# Reading a minibinder interface on molybdopterin synthase

The target was the catalytic subunit of a bacterial molybdopterin synthase: MIEIVSEKIDITKILQSVEDNSAGGIDMFIGTTRDNSKGKSVLRLEYEAYIPMALKKMNEIAGEAKTRWNIKKISLVHRIGKVEIGEASIVIAVSSPHRKEAFEACRYAIDTLKKIVPIWKKEFFEDGEVWVDAREEKILS

The starting design was a 66-residue minibinder: MTLEEKKEIAKFVFKSLWEAFIGVQELDDDKDSEELEKVAADLFPIIRAFFSYMKKNGLLDEELNQ

Computed backbone of the complex, before any changes:
């Protein structure tokens, strides 16, 4: 399941989408929204995406994960639009025969998504808003 | 030029900008360069501005942009 949704992410549906009788483990990453950024209170978040390219890139990530690891199924679901504090913005689920491959493929998927998928987060503060480069949190020195 | 032609050109330009952004990141991963990090950071607002331009001017694929 590779989707961009404008509604609250249905985590149960995503879990079910990776169920496989030959899998011995499922790993799930849930990216939730925090109430703070760089020492300021975040009131809410909005996500924008260039949807056709974002879906294409998310499918490429899923395909590469299946090539590099012995996994059974992988789902990537990202939310766009308004996201409330504490709600999930991204859910990734991976099933595999053994846990190591699920952990590694899931880590690969989230890290690569933040690098190559055109999805942007806008943070709203009491005194303004800013678009966040996913790399700024990693690159800022 | 028709609206559909303008949309195809805008898609090409955005794809080119985004692929350049990814390419700078890949070079930085190999070299761990402060200069490459700065180039990527400077590219981000340019790409955001062009995407905002596309959105404001109806140049996105509208079936998916709602």
């Amino acid at each position: 399941m590779i989707e961009i949704v404008s509604e609250k992410i249905d985590i149960t549906k995503i879990l079910q989408s990776v169920e496989d009788n030959s899998a011995g483990g499922i790993d799930m990453f849930i990216g939730t929204t925090r109430d703070n950024s760089k020492g300021k209170s975040v009131l809410r978040l909005e996500y924008e995406a260039y949807i056709p390219m974002a879906l294409k890139k998310m499918n490429e990530i899923a395909g590469e994960a299946k090539t590099r690891w012995n996994i059974k199924k992988i789902s990537l679901v990202h939310r766009i639009g308004k996201v409330e504090i504490g709600e999930a913005s991204i859910v990734i689920a991976v099933s595999s025969p053994h846990r190591k491959e699920a952990f590694e493929a899931c880590r690969y998927a989230i890290d690569t998504l933040k690098k190559i998928v055109p999805i942007w987060k806008k943070e709203f503060f009491e005194d303004g808003e800013v678009w966040v480069d996913a790399r700024e949190e990693k690159i800022l020195s | 030029m028709t609206l559909e032609e303008k949309k195809e050109i805008a898609k090409f330009v955005f794809k080119s900008l985004w692929e350049a952004f990814i390419g700078v990141q890949e070079l930085d991963d190999d070299k761990d360069s402060e200069e490459l990090e700065k180039v990527a950071a400077d590219l981000f607002p340019i790409i955001r501005a062009f995407f905002s331009y596309m959105k404001k001017n109806g140049l996105l694929d509208e079936e998916l942009n709602q």

The site combined a nonpolar patch, formed by target Tyr50, Met53, Ile116, Pro118 and Trp120, with a charged rim that included Glu48, Lys115, Asp133 and Arg135. The binder presented Phe14, Trp18 and Ile22 from its first helix and Phe44, Arg48 and Phe51 from its second, while its trailing loop lay along target residues 50 to 52.

Every structure and every verdict on binding here came from computation, not measurement. Each mutant was made from, and compared with, the best design so far, which we will call the incumbent.

## The first helix and the charged rim

We begin with Lys11Ile + Gln25Asp. Binder Lys11 had only grazed target Tyr50, whereas Gln25 had hydrogen-bonded to the target's Lys115 backbone and to Arg135. The pair was predicted to diminish binding greatly. No reliable pose emerged, so the loss of the glutamine's hydrogen bonds was only one possible cause.

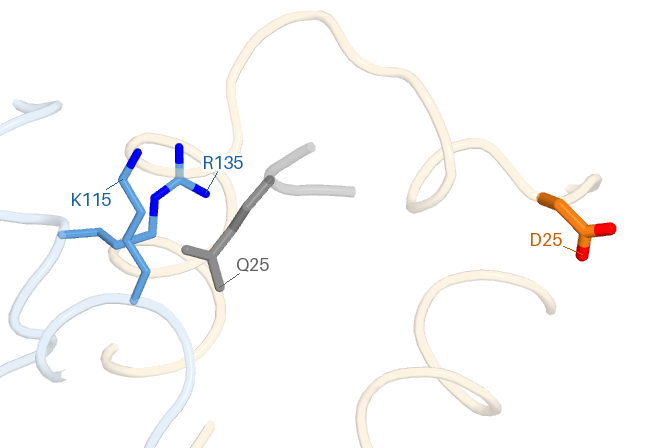
Gln25Asp is overlaid on the earlier pose near target Lys115 and Arg135, with the old side chain gray, the new one orange and target residues blue. Only one of the repeated predictions is pictured each time, with dashes for its possible hydrogen bonds; the discussion ignores those that don't recur across predictions.

Phe21Lys + Gln25Gly replaced the same glutamine, along with a ring that had brushed target Asp133 and Arg135. In silico, this mutant underperformed by a wide margin. It could not be placed on the target with confidence, leaving no contacts to explain the result.

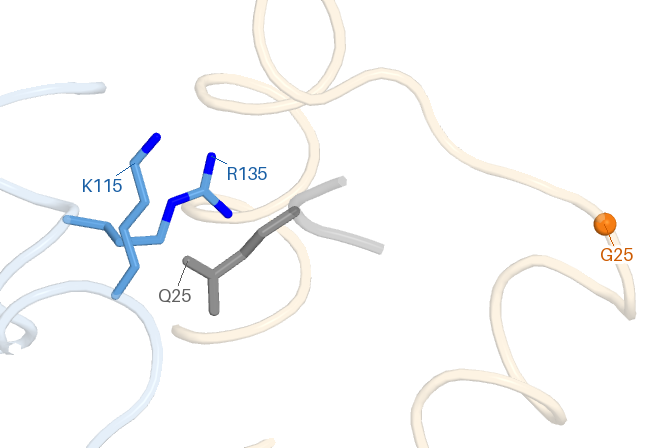
Gln25Gly is overlaid on the earlier pose beside target Lys115 and Arg135.

## The two helices across the nonpolar patch

Phe21Val + Phe51Val shrank two aromatic residues. Binder Phe21 had sat at the margin, but Phe51, in the second helix, had rested against target Glu48, Ala49, Tyr50 and Trp120. Predicted binding diminished sharply, again without a dependable pose. Valine covers less surface than phenylalanine and suits helices less well, and either effect may have mattered.

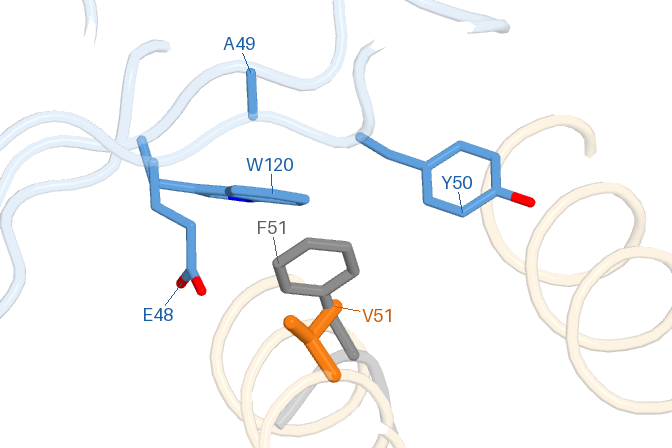
Phe51Val is shown with target Glu48, Ala49, Tyr50 and Trp120.

Phe44Lys + Ile47Trp altered the second helix, where Phe44 had covered target Trp120, Trp131, Val132 and Asp133, and Ile47 had just reached Trp120. The mutant underperformed in silico, so the starting design remained the incumbent. The lysine formed a salt bridge with target Asp133 and the new tryptophan met Trp120, but the pose shifted, and binder Trp18 and Arg48 both lost that target ring. The added contacts apparently did not repay the disturbed packing.

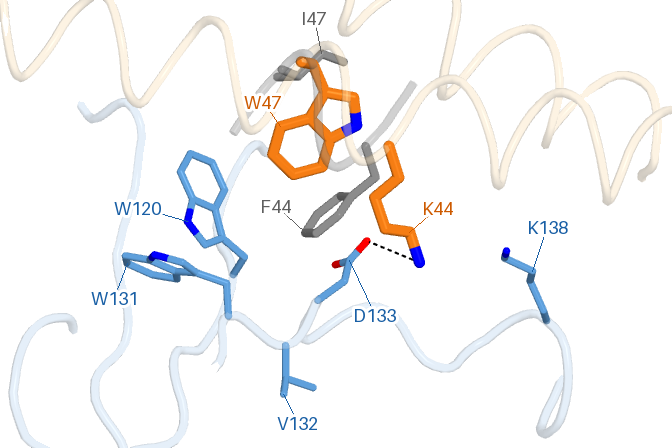
Phe44Lys + Ile47Trp is shown near target Trp120, Trp131, Val132 and Asp133.

Lys15Glu + Ala40His put one swap in each helix. Binder Lys15 had leaned on target Met53, close to the like charge of target Lys56, and Ala40 had scarcely reached target Arg135. This combination was predicted to boost binding and became the incumbent. Glu15 kept the methionine contact, binder Glu19 joined it, and His40 lay against target Arg135 with a hydrogen bond, although binder Arg48 lost its salt bridge to target Glu48. Relief of charge repulsion, the histidine's longer reach, or both could have been responsible.

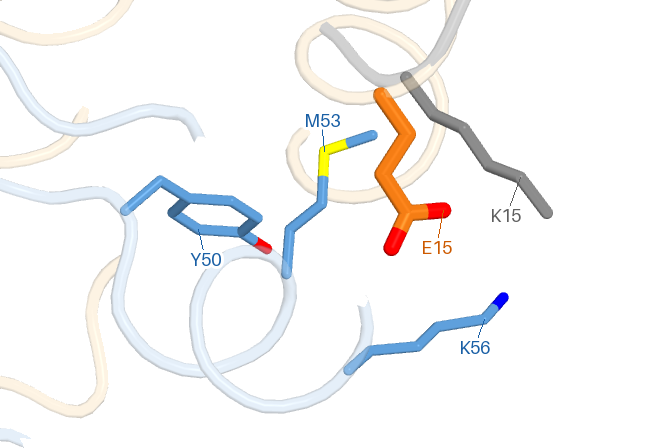
Lys15Glu is shown with target Tyr50, Met53 and Lys56.

Next came Ile22Val + Gln25Gly. In the incumbent, binder Ile22 had touched target Ile116, and Gln25 had lain against target Lys115 and Arg135. Predicted binding was essentially unchanged, and neither swap was kept. Valine still reached target Ile116, the glycine backbone hydrogen-bonded to target Arg135, and binder Asp29 gained salt bridges to target Lys115 and Arg135. These polar contacts may have offset the smaller side chains.

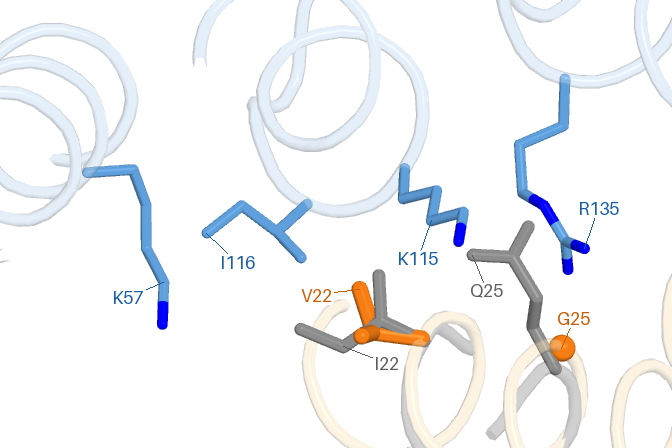
Ile22Val + Gln25Gly is shown with target Lys57, Lys115, Ile116 and Arg135.

## The strand at target Glu48 and Ala49

Phe51Ser + Lys55Ala removed both the binder ring that had spanned target residues 48 to 50 and Trp120, and the lysine that had paired with target Glu48. The swaps were predicted to diminish binding. Ser51 retained only target Trp120, and Ala55 made no lasting contact. Lost packing and lost charge pairing were both plausible costs, which this mutant could not separate.

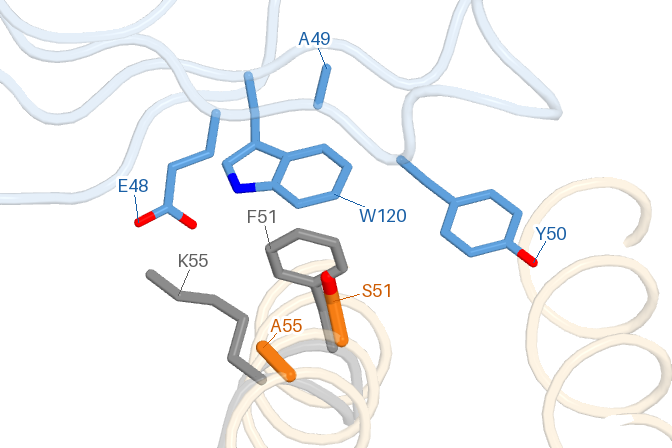
Phe51Ser + Lys55Ala is shown against target Glu48, Ala49, Tyr50 and Trp120.

Phe51Arg + Glu62Trp changed that ring again, together with a loop glutamate that had no stable partner. The result underperformed the incumbent in silico. Arg51 touched target Ala49 and Trp120, hydrogen-bonded to the Ala49 backbone and paired with Glu48. However, it missed target Tyr50, binder Lys55 lost its own bridge to Glu48, and Trp62 found no steady contact. The arginine probably traded one salt bridge for another while giving up aromatic packing.

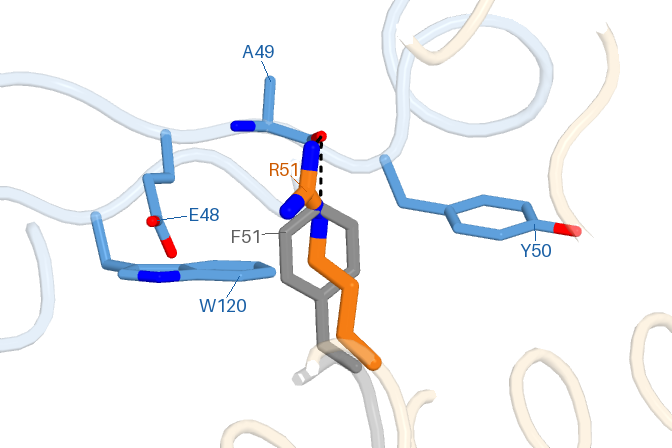
Phe51Arg is shown beside target Glu48, Ala49, Tyr50 and Trp120.

## The interface edges and the binder's loop

In Phe21Lys + Glu62Asp, the outgoing phenylalanine had rested on target Asp133, while the loop glutamate had remained unengaged. This mutant outperformed the incumbent in silico and replaced it. Lys21 formed a salt bridge with target Asp133, and Asp62 settled against target Ile51. Nearby, binder Leu64 reached target Ile4 and Ile80, and binder Asn65 hydrogen-bonded to the backbone of target Ala49. Better charge matching and a more closely seated loop may both have helped. Notice that Phe21Lys had fared very differently with another partner swap in the starting design.

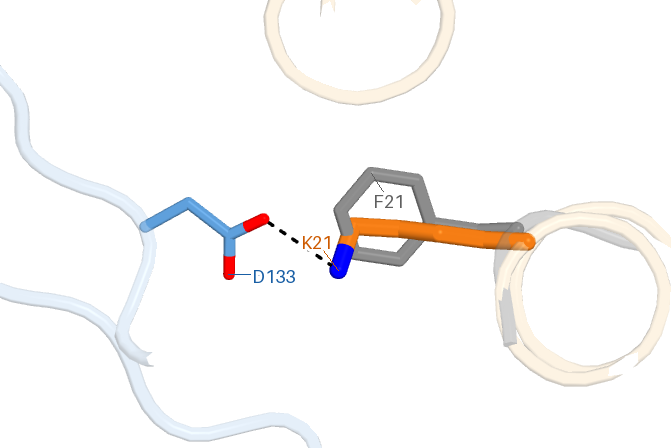
Phe21Lys is shown next to target Asp133.

Lys11Trp + His40Glu exchanged a lysine that had skimmed target Tyr50 and the histidine that had lain on target Arg135. Binding was predicted to diminish. Trp11 spread over target Tyr50, Pro52, Met53 and Lys56, but binder Trp18 and Glu19 lost Met53, as if crowded out by the new ring. Glu40 held no steady contact despite carrying the opposite charge to the arginine, so either swap could have been costly.

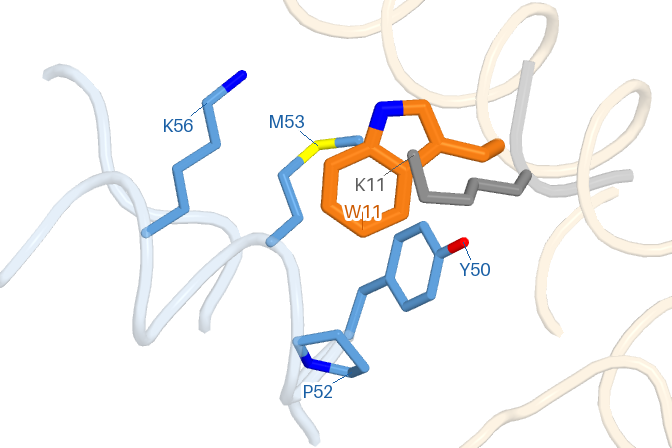
Lys11Trp is shown with target Tyr50, Pro52, Met53 and Lys56.

Gln25Gly + Asp62Gly stripped away two side chains, the first from against target Lys115 and Arg135 and the second from target Ile51. The mutant ran about level in silico, and the incumbent stayed. Gly25 hardly reached target Arg135, Gly62 disengaged, and the recently gained contacts of binder Leu64 and Asn65 disappeared. These losses did not explain the even result, though they suggested that the loop contacts were not essential.

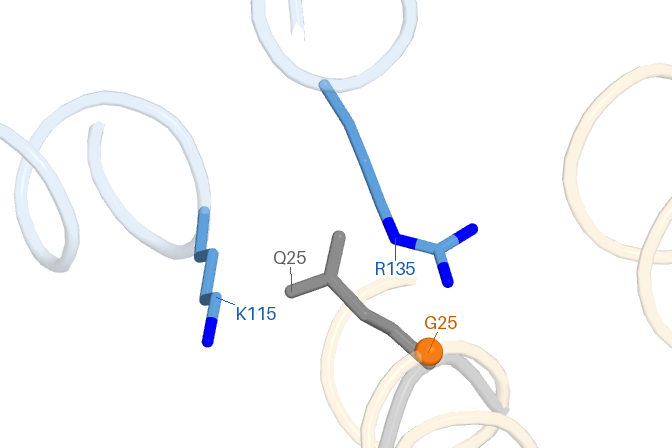
Gln25Gly is shown near target Lys115 and Arg135.

## Around target Trp120 and Arg135

Phe44Tyr + Phe51Leu changed the two second-helix rings that had shared target Trp120, one extending to Trp131 and the other to Tyr50. The pair was predicted to diminish binding severely. Tyr44 kept target Trp120 and Asp133 but lost Trp131 and Val132, while Leu51 kept only Trp120, and several loop contacts also went. Even these conservative swaps seemed to spoil the fit, although their separate shares were unknown.

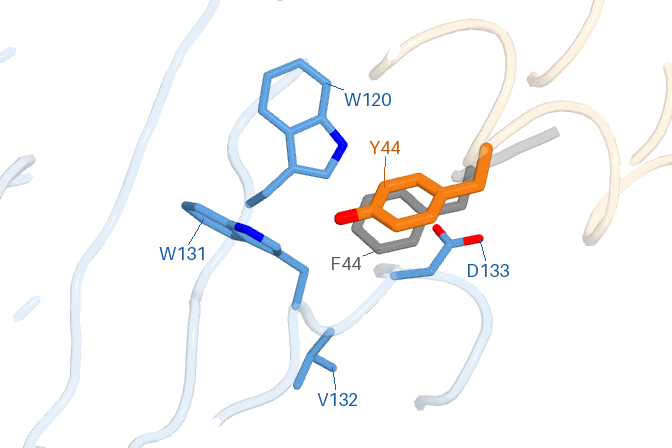
Phe44Tyr is shown among target Trp120, Trp131, Val132 and Asp133.

Gln25Gly + Asp28Ile lay toward the end of the first helix, where Gln25 had contacted target Lys115 and Arg135, and Asp28 had grazed Arg135. The swaps were predicted to boost binding, and both were carried forward. Neither new residue did more than brush target Arg135, but binder Asp29 gained a salt bridge to it, and binder Lys31 no longer sat close to its like charge. The benefit may therefore have been indirect, through a better arrangement of neighboring charges.

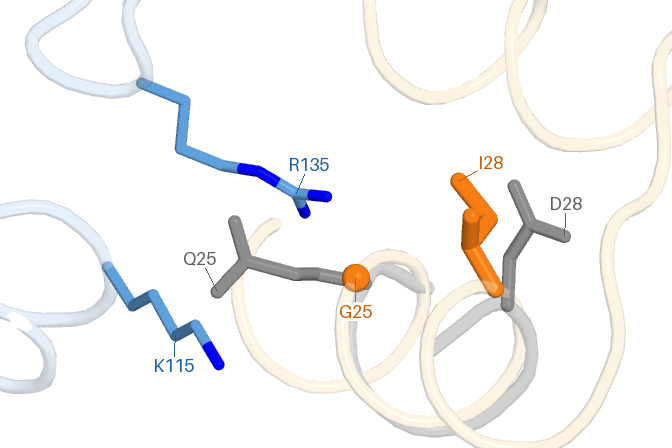
Gln25Gly + Asp28Ile is shown with target Lys115 and Arg135.

## Around target Tyr50 and Met53

Consider Phe14Gly + Glu19Phe, both in the first helix. Binder Phe14 had nestled among target Tyr50, Met53, Pro118 and Trp120, while Glu19 had touched target Met53 and paired with Lys57. In silico, the mutant underperformed heavily. Gly14 made no lasting contact, Phe19 kept the methionine without the salt bridge, and binder Met54 lost target Tyr50. A gap in the nonpolar packing was a likely cost, perhaps compounded by glycine's flexibility and the missing charge pair.

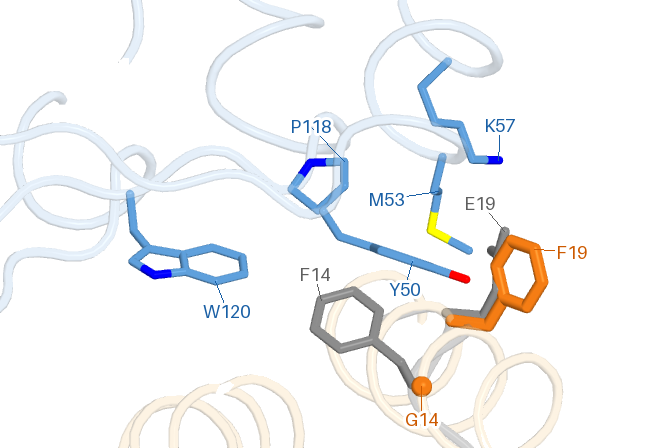
Phe14Gly + Glu19Phe is shown with target Tyr50, Met53, Lys57, Pro118 and Trp120.

Phe14Trp + Phe44Leu enlarged the ring in that same nonpolar patch and replaced the one covering target Trp120 and residues 131 to 133. Here predicted binding diminished steeply. Trp14 kept the old partners, but Leu44 touched only target Asp133 and Leu140, and binder Trp18 lost target Trp120. Crowding by the larger ring, poorer coverage by leucine, or both may have loosened the aromatic cluster.

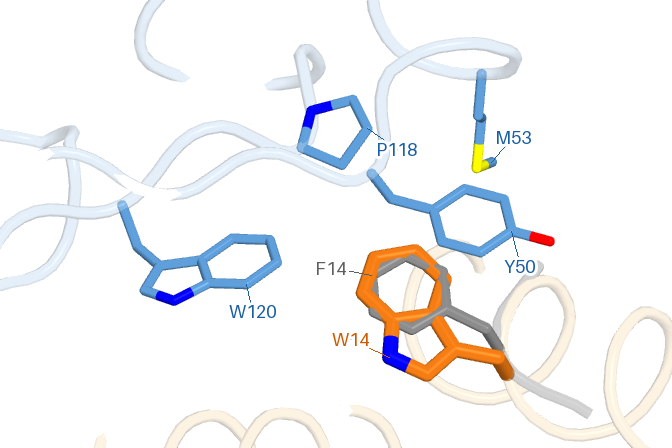
Phe14Trp is shown among target Tyr50, Met53, Pro118 and Trp120.

Phe51Trp + Asp62Glu made two binder residues larger. Phe51 had contacted target Glu48, Ala49, Tyr50 and Trp120, and Asp62 had rested on target Ile51. This mutant underperformed in silico and was not kept. Trp51 lost target Ala49, and Glu62 had no steady partner. Binder Arg48 replaced Lys55 in the bridge to target Glu48, and the loop let go of target Ile80 and the Ala49 backbone. The extra bulk may have fitted this edge less well.

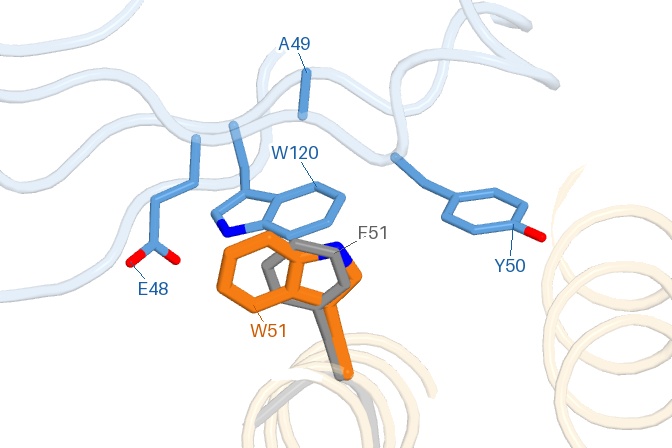
Phe51Trp is shown against target Glu48, Ala49, Tyr50 and Trp120.

## What this target wants from a binder

The best design overall carried Lys15Glu + Phe21Lys + Gln25Gly + Asp28Ile + Ala40His + Glu62Asp. It far outperformed the start in silico, and its interface was predicted with confidence.

Its sequence was: MTLEEKKEIAKFVFESLWEAKIGVGELIDDKDSEELEKVHADLFPIIRAFFSYMKKNGLLDDELNQ

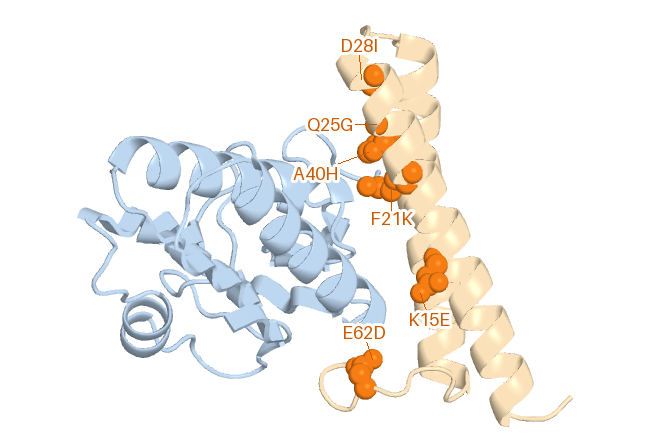
The whole final complex is shown with the target pale blue, the binder pale orange and the side chains that differ from the start as orange spheres.

The predictions favored an aromatic core of binder Phe14, Trp18, Phe44 and Phe51 around target Trp120 and its neighbors. Every mutant that replaced one of those phenylalanines underperformed in silico, even when the replacement was aromatic, although each also carried a second swap. Trp18 was never varied, so its role was inferred from contacts alone.

At the rim, the predictions favored complementary charges: binder Glu15 and Glu19 toward target Lys56 and Lys57, binder Lys21 toward target Asp133, binder Asp29 toward target Lys115 and Arg135, and binder Lys55 toward target Glu48. The preferred design also set His40 against target Arg135 and an aliphatic residue at position 22 against target Ile116. Binder positions 25 and 62 could do without a side chain in some combinations.

The changes to avoid, by these predictions, were resizing the core rings, replacing them with polar or charged groups, and adding bulk nearby that gained contacts of its own while existing ones were lost.